Target, ribosomal silencing factor RsfS from Acidobacteriota (possibly one domain of it): MENVDLFVNTVINAAEDKKAENIEVLKVSDLTTIADFFVIMTGNSKVQNQAIADAIVEKAGKKGLFSVEGYDLAEWILLDYGSVIVHIFTPEKREFYDLESLWADAEKILKRDEN

Starting binder, which serves as the first template: QGVFEAMYEEMREKLENVESEEEAKSVARRYLRELIPAVHAYVEEEAEGLGEEEIREIVRRLMREAFEEVEEILREFLEENPEVLAERERRRRQ

All the structures and binding outcomes below are computed rather than measured, and any of them could be wrong.

## R56K with E71T

Claim: the variant carrying R56K and E71T is a better binder than the template. Agree or disagree?

Result: Disagree; it is predicted to bind far worse, so the template stays as it was. Both mutations are on the binder's helix 3. In the template, R56 forms a salt bridge with the target's D98, while E71 hydrogen-bonds to the target's T32 and T33, including the backbone of T33. In the variant, neither K56 nor T71 holds a lasting contact with the target. A likely reason is that threonine is shorter than glutamate and has no charge, so it cannot replace the acid group at 71. The two losses come together, though, and their shares can't be separated.

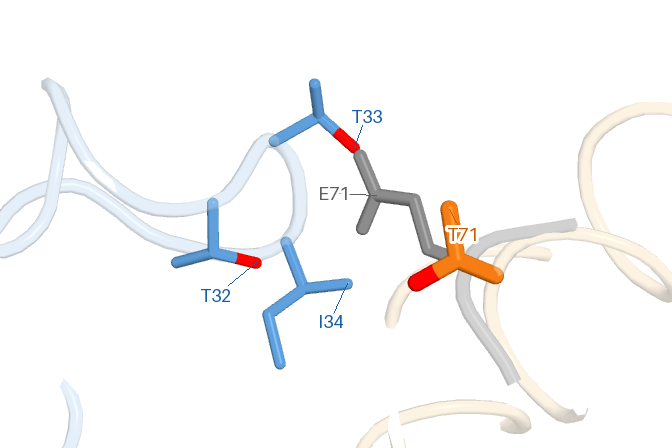
Close-up of E71T, with the old side chain in gray, the new one in orange and the target's T32, T33 and I34 in blue. Only one of the repeated predictions is pictured each time, with dashes for its possible hydrogen bonds; some don't hold up in repeat predictions, and the text doesn't count them.

## E69G with E71T

Is the variant with E69G and E71T worse at binding the target than the template?

Result: Yes, it is expected to be far worse, and the template is unchanged. E69 and E71 are near neighbors on helix 3 of the binder, but only E71 touches the target in the template, through its hydrogen bonds to T32 and T33. The model cannot place this variant reliably, so there are no new contacts to read. Losing the acid at 71 may well contribute. Glycine at 69 could also matter, since it makes helices more flexible, and this pair doesn't tell us which mutation does the harm.

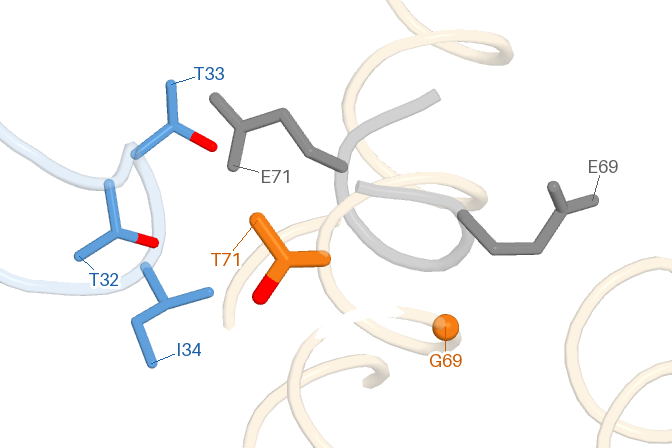
Close-up of E71T and E69G near the target's T32, T33 and I34.

## E44R with E71Y

Does the binder bind the target better with E44R and E71Y?

Result: No, the prediction is far worse binding, and the template carries on without them. E44, on helix 2 of the binder, rests against the target's F96. E71, on helix 3, makes the hydrogen bonds to T32 and T33. One mutation reverses a charge; the other swaps an acid for a large aromatic ring. The predicted placement is again too uncertain to show what R44 or Y71 does. Removing the acid at 71 is a plausible cause, but E44R could share the blame.

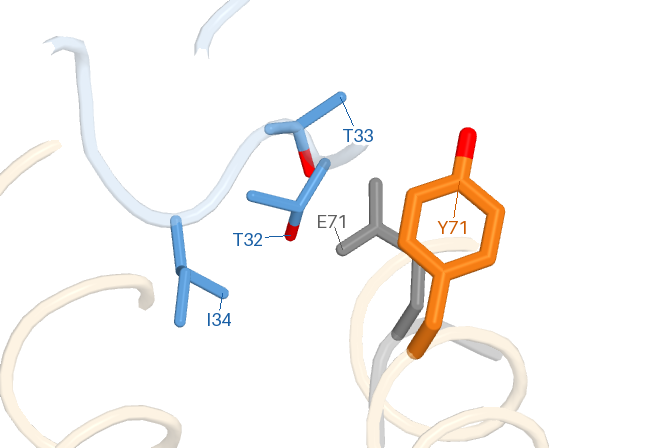
Close-up of E71Y beside the target's T32, T33 and I34.

## H40V

Claim: the H40V variant is a better binder than the template. Agree or disagree?

Result: Disagree; it is predicted to bind worse, and H40 stays in the template. This is a single mutation, so the outcome belongs to it. H40 sits on the binder's helix 2 and lies against two aromatic residues of the target, F96 and Y97. V40 keeps Y97 but loses F96. Valine is smaller and has no aromatic ring, which probably leaves it less to offer this surface. Contacts elsewhere go too: the binder's S26 leaves F66, R30 leaves E69, and R56 loses its salt bridge with D98.

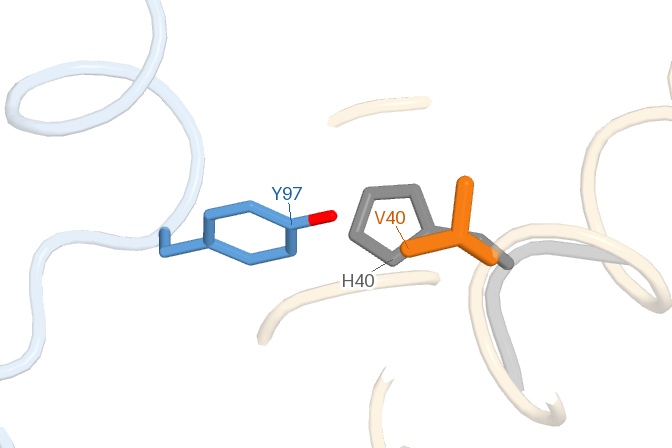
Close-up of H40V at the target's Y97, with the old binder laid onto the new pose.

## K25P with E44I

Is the variant with K25P and E44I worse at binding the target than the template?

Result: Yes, it is modelled as worse, and neither mutation is kept. Both positions are on helix 2 of the binder. K25 hydrogen-bonds to the backbone of the target's T33; P25 can only rest against I34. E44 touches F96, and I44 finds no stable partner. Proline has no side-chain group for hydrogen bonding, which fits the loss at 25. The binder's L32 also leaves I34, and R56 loses D98. With two mutations at once, neither can be held responsible alone.

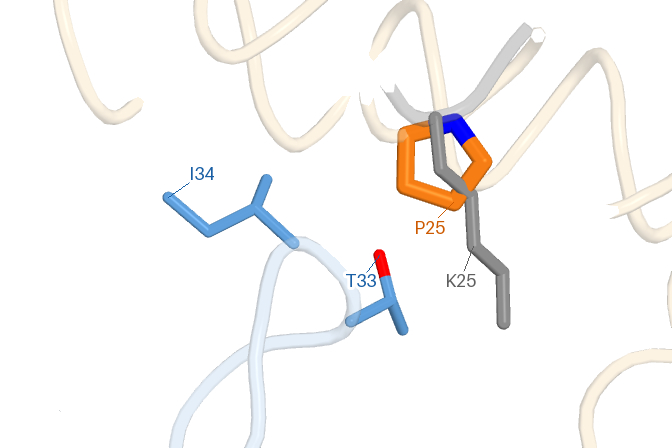
Close-up of K25P with the target's T33 and I34.

## R29W with R33I

Does the binder bind the target better with R29W and R33I?

Result: No, far worse by prediction, so both arginines remain in the template. R29, on helix 2 of the binder, is heavily engaged: it forms a salt bridge with the target's D80, hydrogen-bonds to the backbone of I34 and G82, and lies against I85. R33, one turn along, covers E69, W76 and L78 and hydrogen-bonds to the backbone of W76. The variant has no trustworthy pose, so its contacts can't be compared. Still, both replacements are uncharged, and W29 could not form a salt bridge with D80. That may be part of the cost.

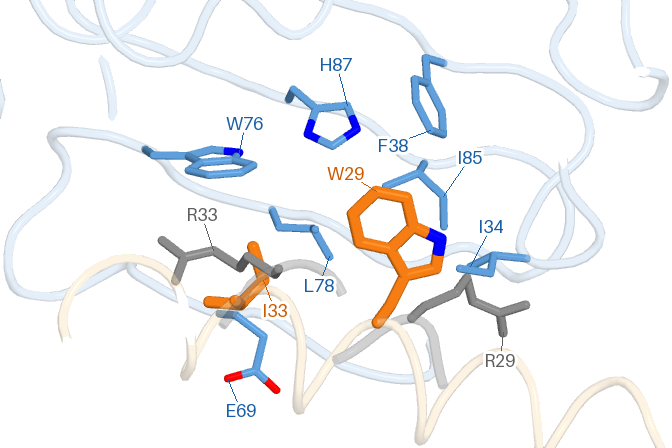
Close-up of R29W and R33I, with target residues including I34, E69, W76, L78 and I85.

## S26R with R56K

Claim: the variant with S26R and R56K is a better binder than the template. Agree or disagree?

Result: Disagree; it is predicted to be about equal, and the template is kept. S26 lies on the binder's helix 2, where it touches the target's F66 and hydrogen-bonds to D80. R26 keeps F66 but not the bond to D80. On helix 3, K56 loses the salt bridge that R56 makes with D98, and the binder's R30 also lets go of E69. Several contacts vanish, yet the predicted binding hardly moves, and the contacts don't explain why.

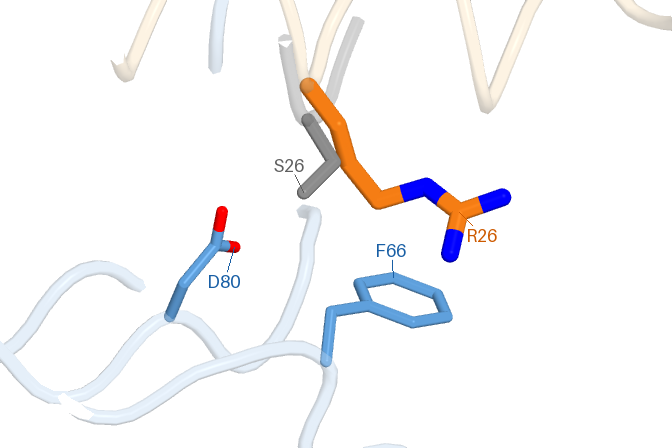
Close-up of S26R near the target's F66 and D80.

## R33Y with R56K

Is the variant with R33Y and R56K worse at binding the target than the template?

Result: No, it is predicted to be better, and it becomes the new template, carrying Y33 and K56. On helix 2 of the binder, Y33 takes over every contact R33 had: E69, W76 and L78, plus the hydrogen bond to the backbone of W76. On helix 3, K56 trades the salt bridge with D98 for one with E95 and also lies against F96. Nearby, the binder's H40 gains a hydrogen bond to Y97. Tyrosine's aromatic ring and hydroxyl group probably suit a site that is both greasy and polar. The gain belongs to the pair, as neither mutation is tested alone.

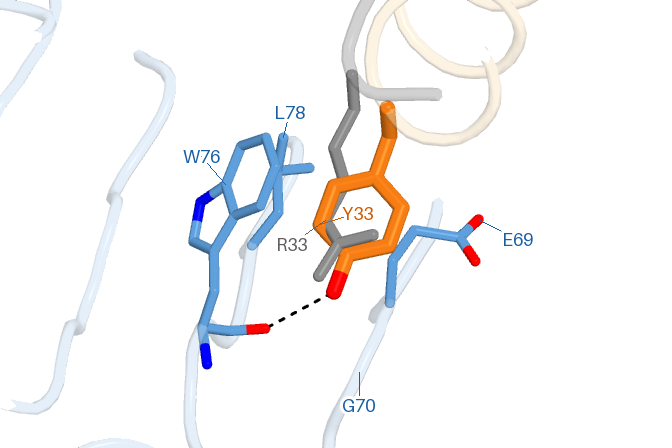
Close-up of R33Y with the target's E69, G70, W76 and L78.

## S26A with M63L

Does the binder bind the target better with S26A and M63L?

Result: No, worse by prediction, and the template keeps S26 and M63. The direct contacts survive: A26 on helix 2 of the binder still touches the target's F66, and L63 on helix 3 still touches Y97. The losses are elsewhere. K25 drops its hydrogen bond to the backbone of T33, and both Y33 and P37 lose W76. The mutated positions themselves show no obvious cause, and the pair leaves open which one matters.

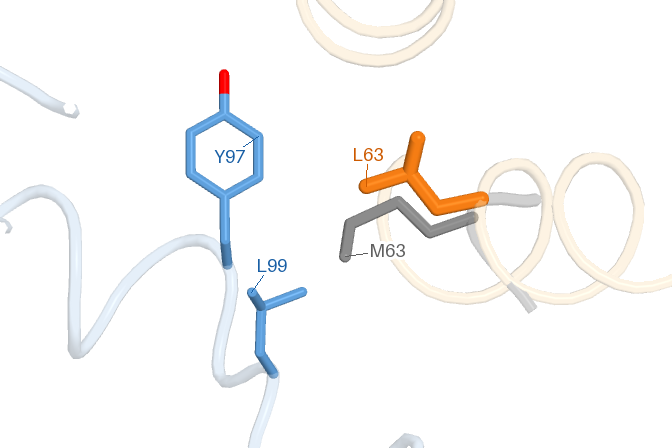
Close-up of M63L by the target's Y97 and L99.

## R29N with I55L

Claim: the variant with R29N and I55L is a better binder than the template. Agree or disagree?

Result: Disagree; it is expected to bind worse, and the template is unchanged. On helix 2 of the binder, N29 keeps a hydrogen bond to the backbone of the target's I34 and a contact with I85. It loses the backbone of G82 and the salt bridge with D80. Asparagine is shorter than arginine and uncharged, which likely explains what goes missing. On helix 3, I55 makes only a light contact with F96, and L55 makes none that lasts. Position 29 loses more, but I55L is not ruled out.

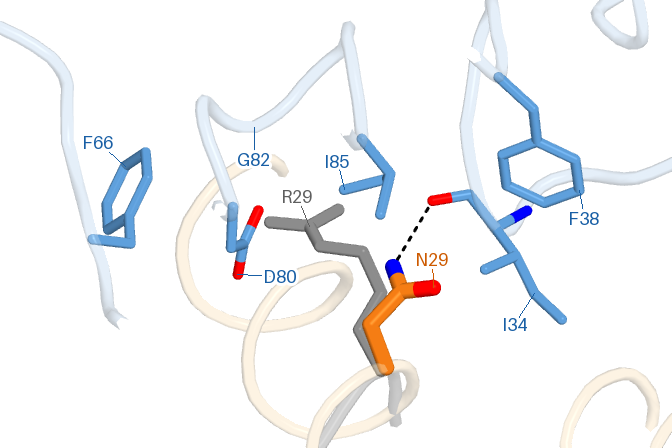
Close-up of R29N, with target residues including I34, D80, G82 and I85.

## M63L

Is the M63L variant worse at binding the target than the template?

Result: Yes, it is predicted to be worse, this time with no second mutation to share the blame. M63 is on the binder's helix 3, against the target's Y97, and L63 keeps that contact. What disappears lies elsewhere: K25's hydrogen bond to the backbone of T33, Y33's to the backbone of W76, and R60's salt bridge with E95. Leucine is branched where methionine is straight and flexible, so a poorer fit is possible, but the contacts at 63 don't show one. M63 stays in the template.

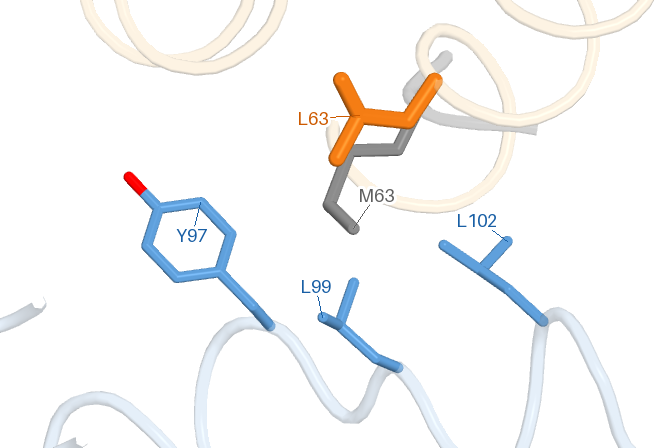
Close-up of M63L with the target's Y97, L99 and L102.

## K25Y with R30N

Does the binder bind the target better with K25Y and R30N?

Result: No, the model expects worse binding, and both mutations are dropped. They sit on helix 2 of the binder. K25 hydrogen-bonds to the backbone of the target's T33, while Y25 only grazes T33 and I34. R30 forms a salt bridge with E69; N30 still touches E69 and hydrogen-bonds to S67, but it has no charge to pair with the acid. The whole binder also shifts, gaining some contacts, such as I36 with L99, and losing others, such as K56 with E95. Both mutations remove a positive charge, which may be the problem, but their effects can't be told apart.

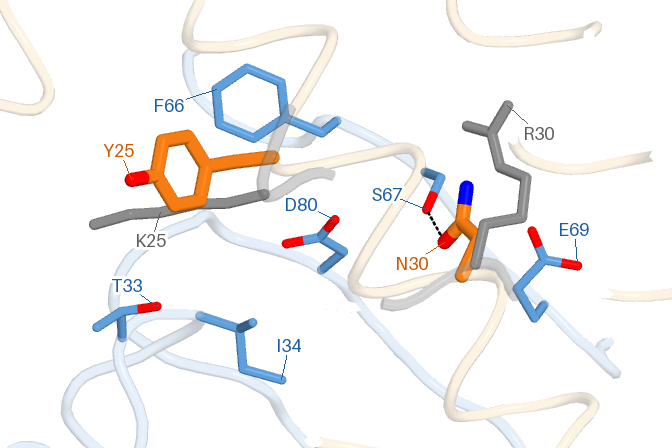
Close-up of R30N and K25Y, with target residues including T33, I34, S67 and E69.

## E22N with E71G

Claim: the variant with E22N and E71G is a better binder than the template. Agree or disagree?

Result: Disagree; it is predicted to bind far worse, and the template stands. On helix 2 of the binder, E22 touches the target's F66, and N22 does not. On helix 3, E71's side chain hydrogen-bonds to T32 and T33. Glycine has no side chain, so G71 is left with a single hydrogen bond from its own backbone to T33. That probably hurts, although E22N changes at the same time. K25 also loses its bond to T33, and H40 its contact with Y97.

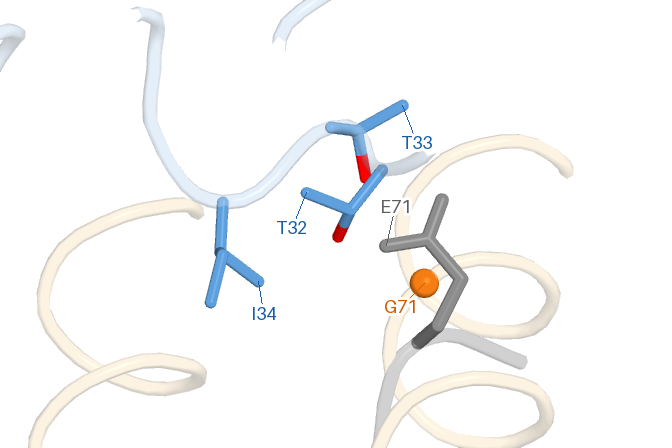
Close-up of E71G at the target's T32, T33 and I34.

## E71Y

Is the E71Y variant worse at binding the target than the template?

Result: Yes, far worse by prediction, and here the mutation stands alone. E71 leaves the template only on paper. Y71, on helix 3 of the binder, lies against the target's I34 and makes none of glutamate's hydrogen bonds to T32 and T33. An aromatic ring seems a poor substitute for an acid beside these two polar threonines. Further off, R29 loses its bond to the backbone of G82 and H40 its bond to Y97, while M63 gains L102.

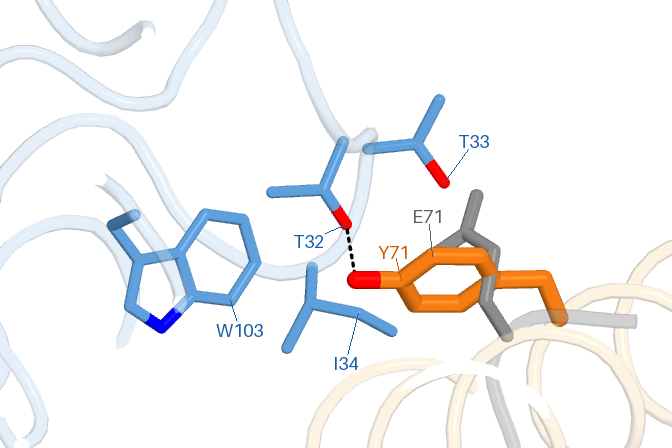
Close-up of E71Y with the target's T32, T33, I34 and W103.

## P37M

Does the binder bind the target better with P37M?

Result: Yes, better by prediction, and M37 joins Y33 and K56 in the new template. Position 37 is on helix 2 of the binder. P37 touches the target's W76 alone, whereas M37 reaches both W76 and Y97. Methionine's longer, flexible, greasy side chain plausibly covers the two aromatic residues more fully. One contact is lost elsewhere, between the binder's L74 and T33. As a single mutation, P37M earns the predicted gain by itself.

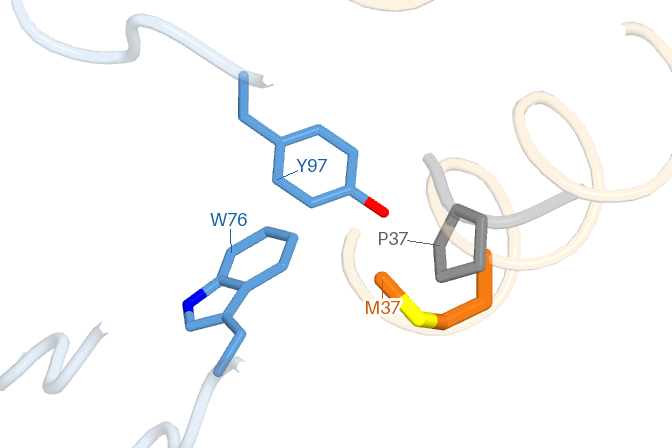
Close-up of P37M between the target's W76 and Y97.

## M37R with R60K

Claim: the variant with M37R and R60K is a better binder than the template. Agree or disagree?

Result: Disagree; it is modelled as worse, so M37 and R60 stay. On helix 2 of the binder, R37 still touches the target's W76 and Y97. The larger change is on helix 3: R60 has salt bridges with E95 and D98 and hydrogen bonds to the backbone of E95 and F96, while K60 does little more than graze S101. Lysine keeps the positive charge but has fewer groups for hydrogen bonding, which may be why it holds less. K56 also loses E95 and F96. M37R may still contribute.

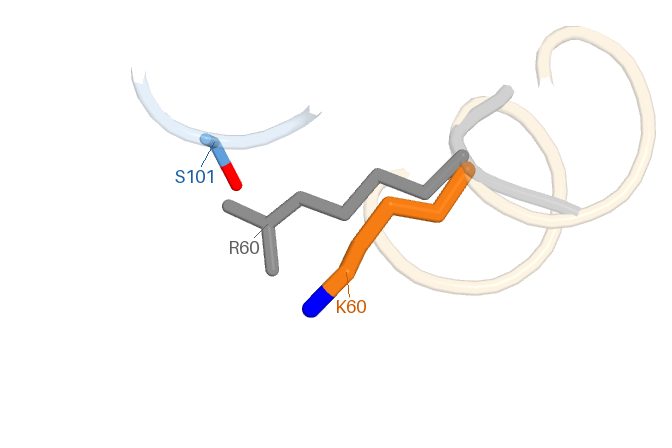
Close-up of R60K at the target's S101, with the old binder laid onto the new pose.

## M63L on the M37 template

Is the M63L variant worse at binding the target than the template, now that the template carries M37?

Result: Yes, it is predicted to be far worse, and M63 is kept. L63 still touches the target's Y97 from helix 3 of the binder. Contacts are even gained: K25 with T33, and Y33 with the backbone of G70. Nothing in the listed contacts accounts for so large a drop. The useful lesson is a modest one: a mutation can look harmless in its contacts and still be predicted to cost a lot.

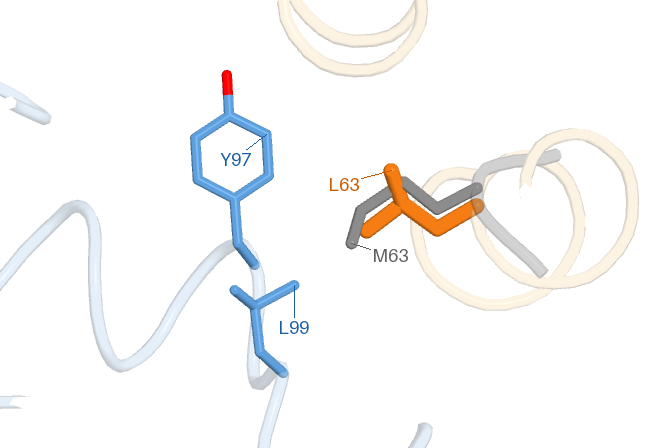
Close-up of M63L with the target's Y97 and L99.

## E22M with H40I

Does the binder bind the target better with E22M and H40I?

Result: No, far worse by prediction, and the template is unchanged. Both positions are on helix 2 of the binder. M22 still touches the target's F66, and I40 still touches F96 and Y97, but I40 loses H40's hydrogen bond to Y97. Isoleucine has no polar group to make one, a likely part of the cost. Elsewhere, I36 leaves Y97 and R60 loses its salt bridge with E95. The share due to E22M remains unknown.

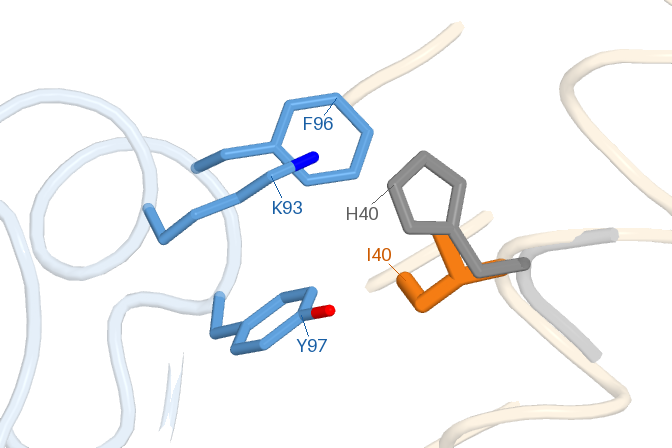
Close-up of H40I with the target's K93, F96 and Y97.

## What this target wants from a binder

The best design by prediction is the starting binder with R33Y, R56K and P37M, modelled as far better than the start: QGVFEAMYEEMREKLENVESEEEAKSVARRYLYELIMAVHAYVEEEAEGLGEEEIKEIVRRLMREAFEEVEEILREFLEENPEVLAERERRRRQ

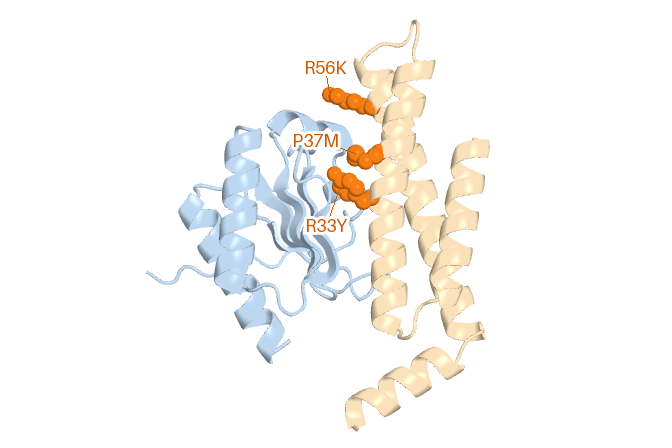
The whole final complex, with the target in pale blue, the binder in pale orange and the side chains that differ from the start as orange spheres.

The predictions favor a binder that lays two helices across the target, each with its own work.

On helix 3, position 71 wants glutamate, whose acid group reaches T32 and T33. Tyrosine alone is predicted to be far worse there, and threonine and glycine fare just as badly in company with other mutations. Position 63 favors methionine over leucine, though the contacts don't say why. Positions 56 and 60 suit positive charges facing the target's E95 and D98. Lysine at 56 belongs to a winning pair, while arginine looks the safer choice at 60, where lysine was tried only alongside M37R.

On helix 2, position 29 appears to need arginine's length and charge for D80 and the backbone of I34 and G82; both replacements did worse, each with a partner mutation. Position 33 suits tyrosine, over E69, W76 and L78, though its gain is shared with R56K. Position 37 favors methionine over proline, against W76 and Y97. Position 40 favors histidine, which is aromatic and polar, over valine, and probably over isoleucine. Lysine at 25 is worth keeping for the backbone of T33, with the same caution about paired mutations.

What to avoid, then, is removing the acid at 71, trading the charge at 29 for a neutral side chain, or putting a plain aliphatic residue at 40. Nor is a preserved contact enough to call a mutation safe, as M63L shows. The evidence is thinner at positions 22, 26, 30, 44, 55 and 69, which were changed only alongside other mutations.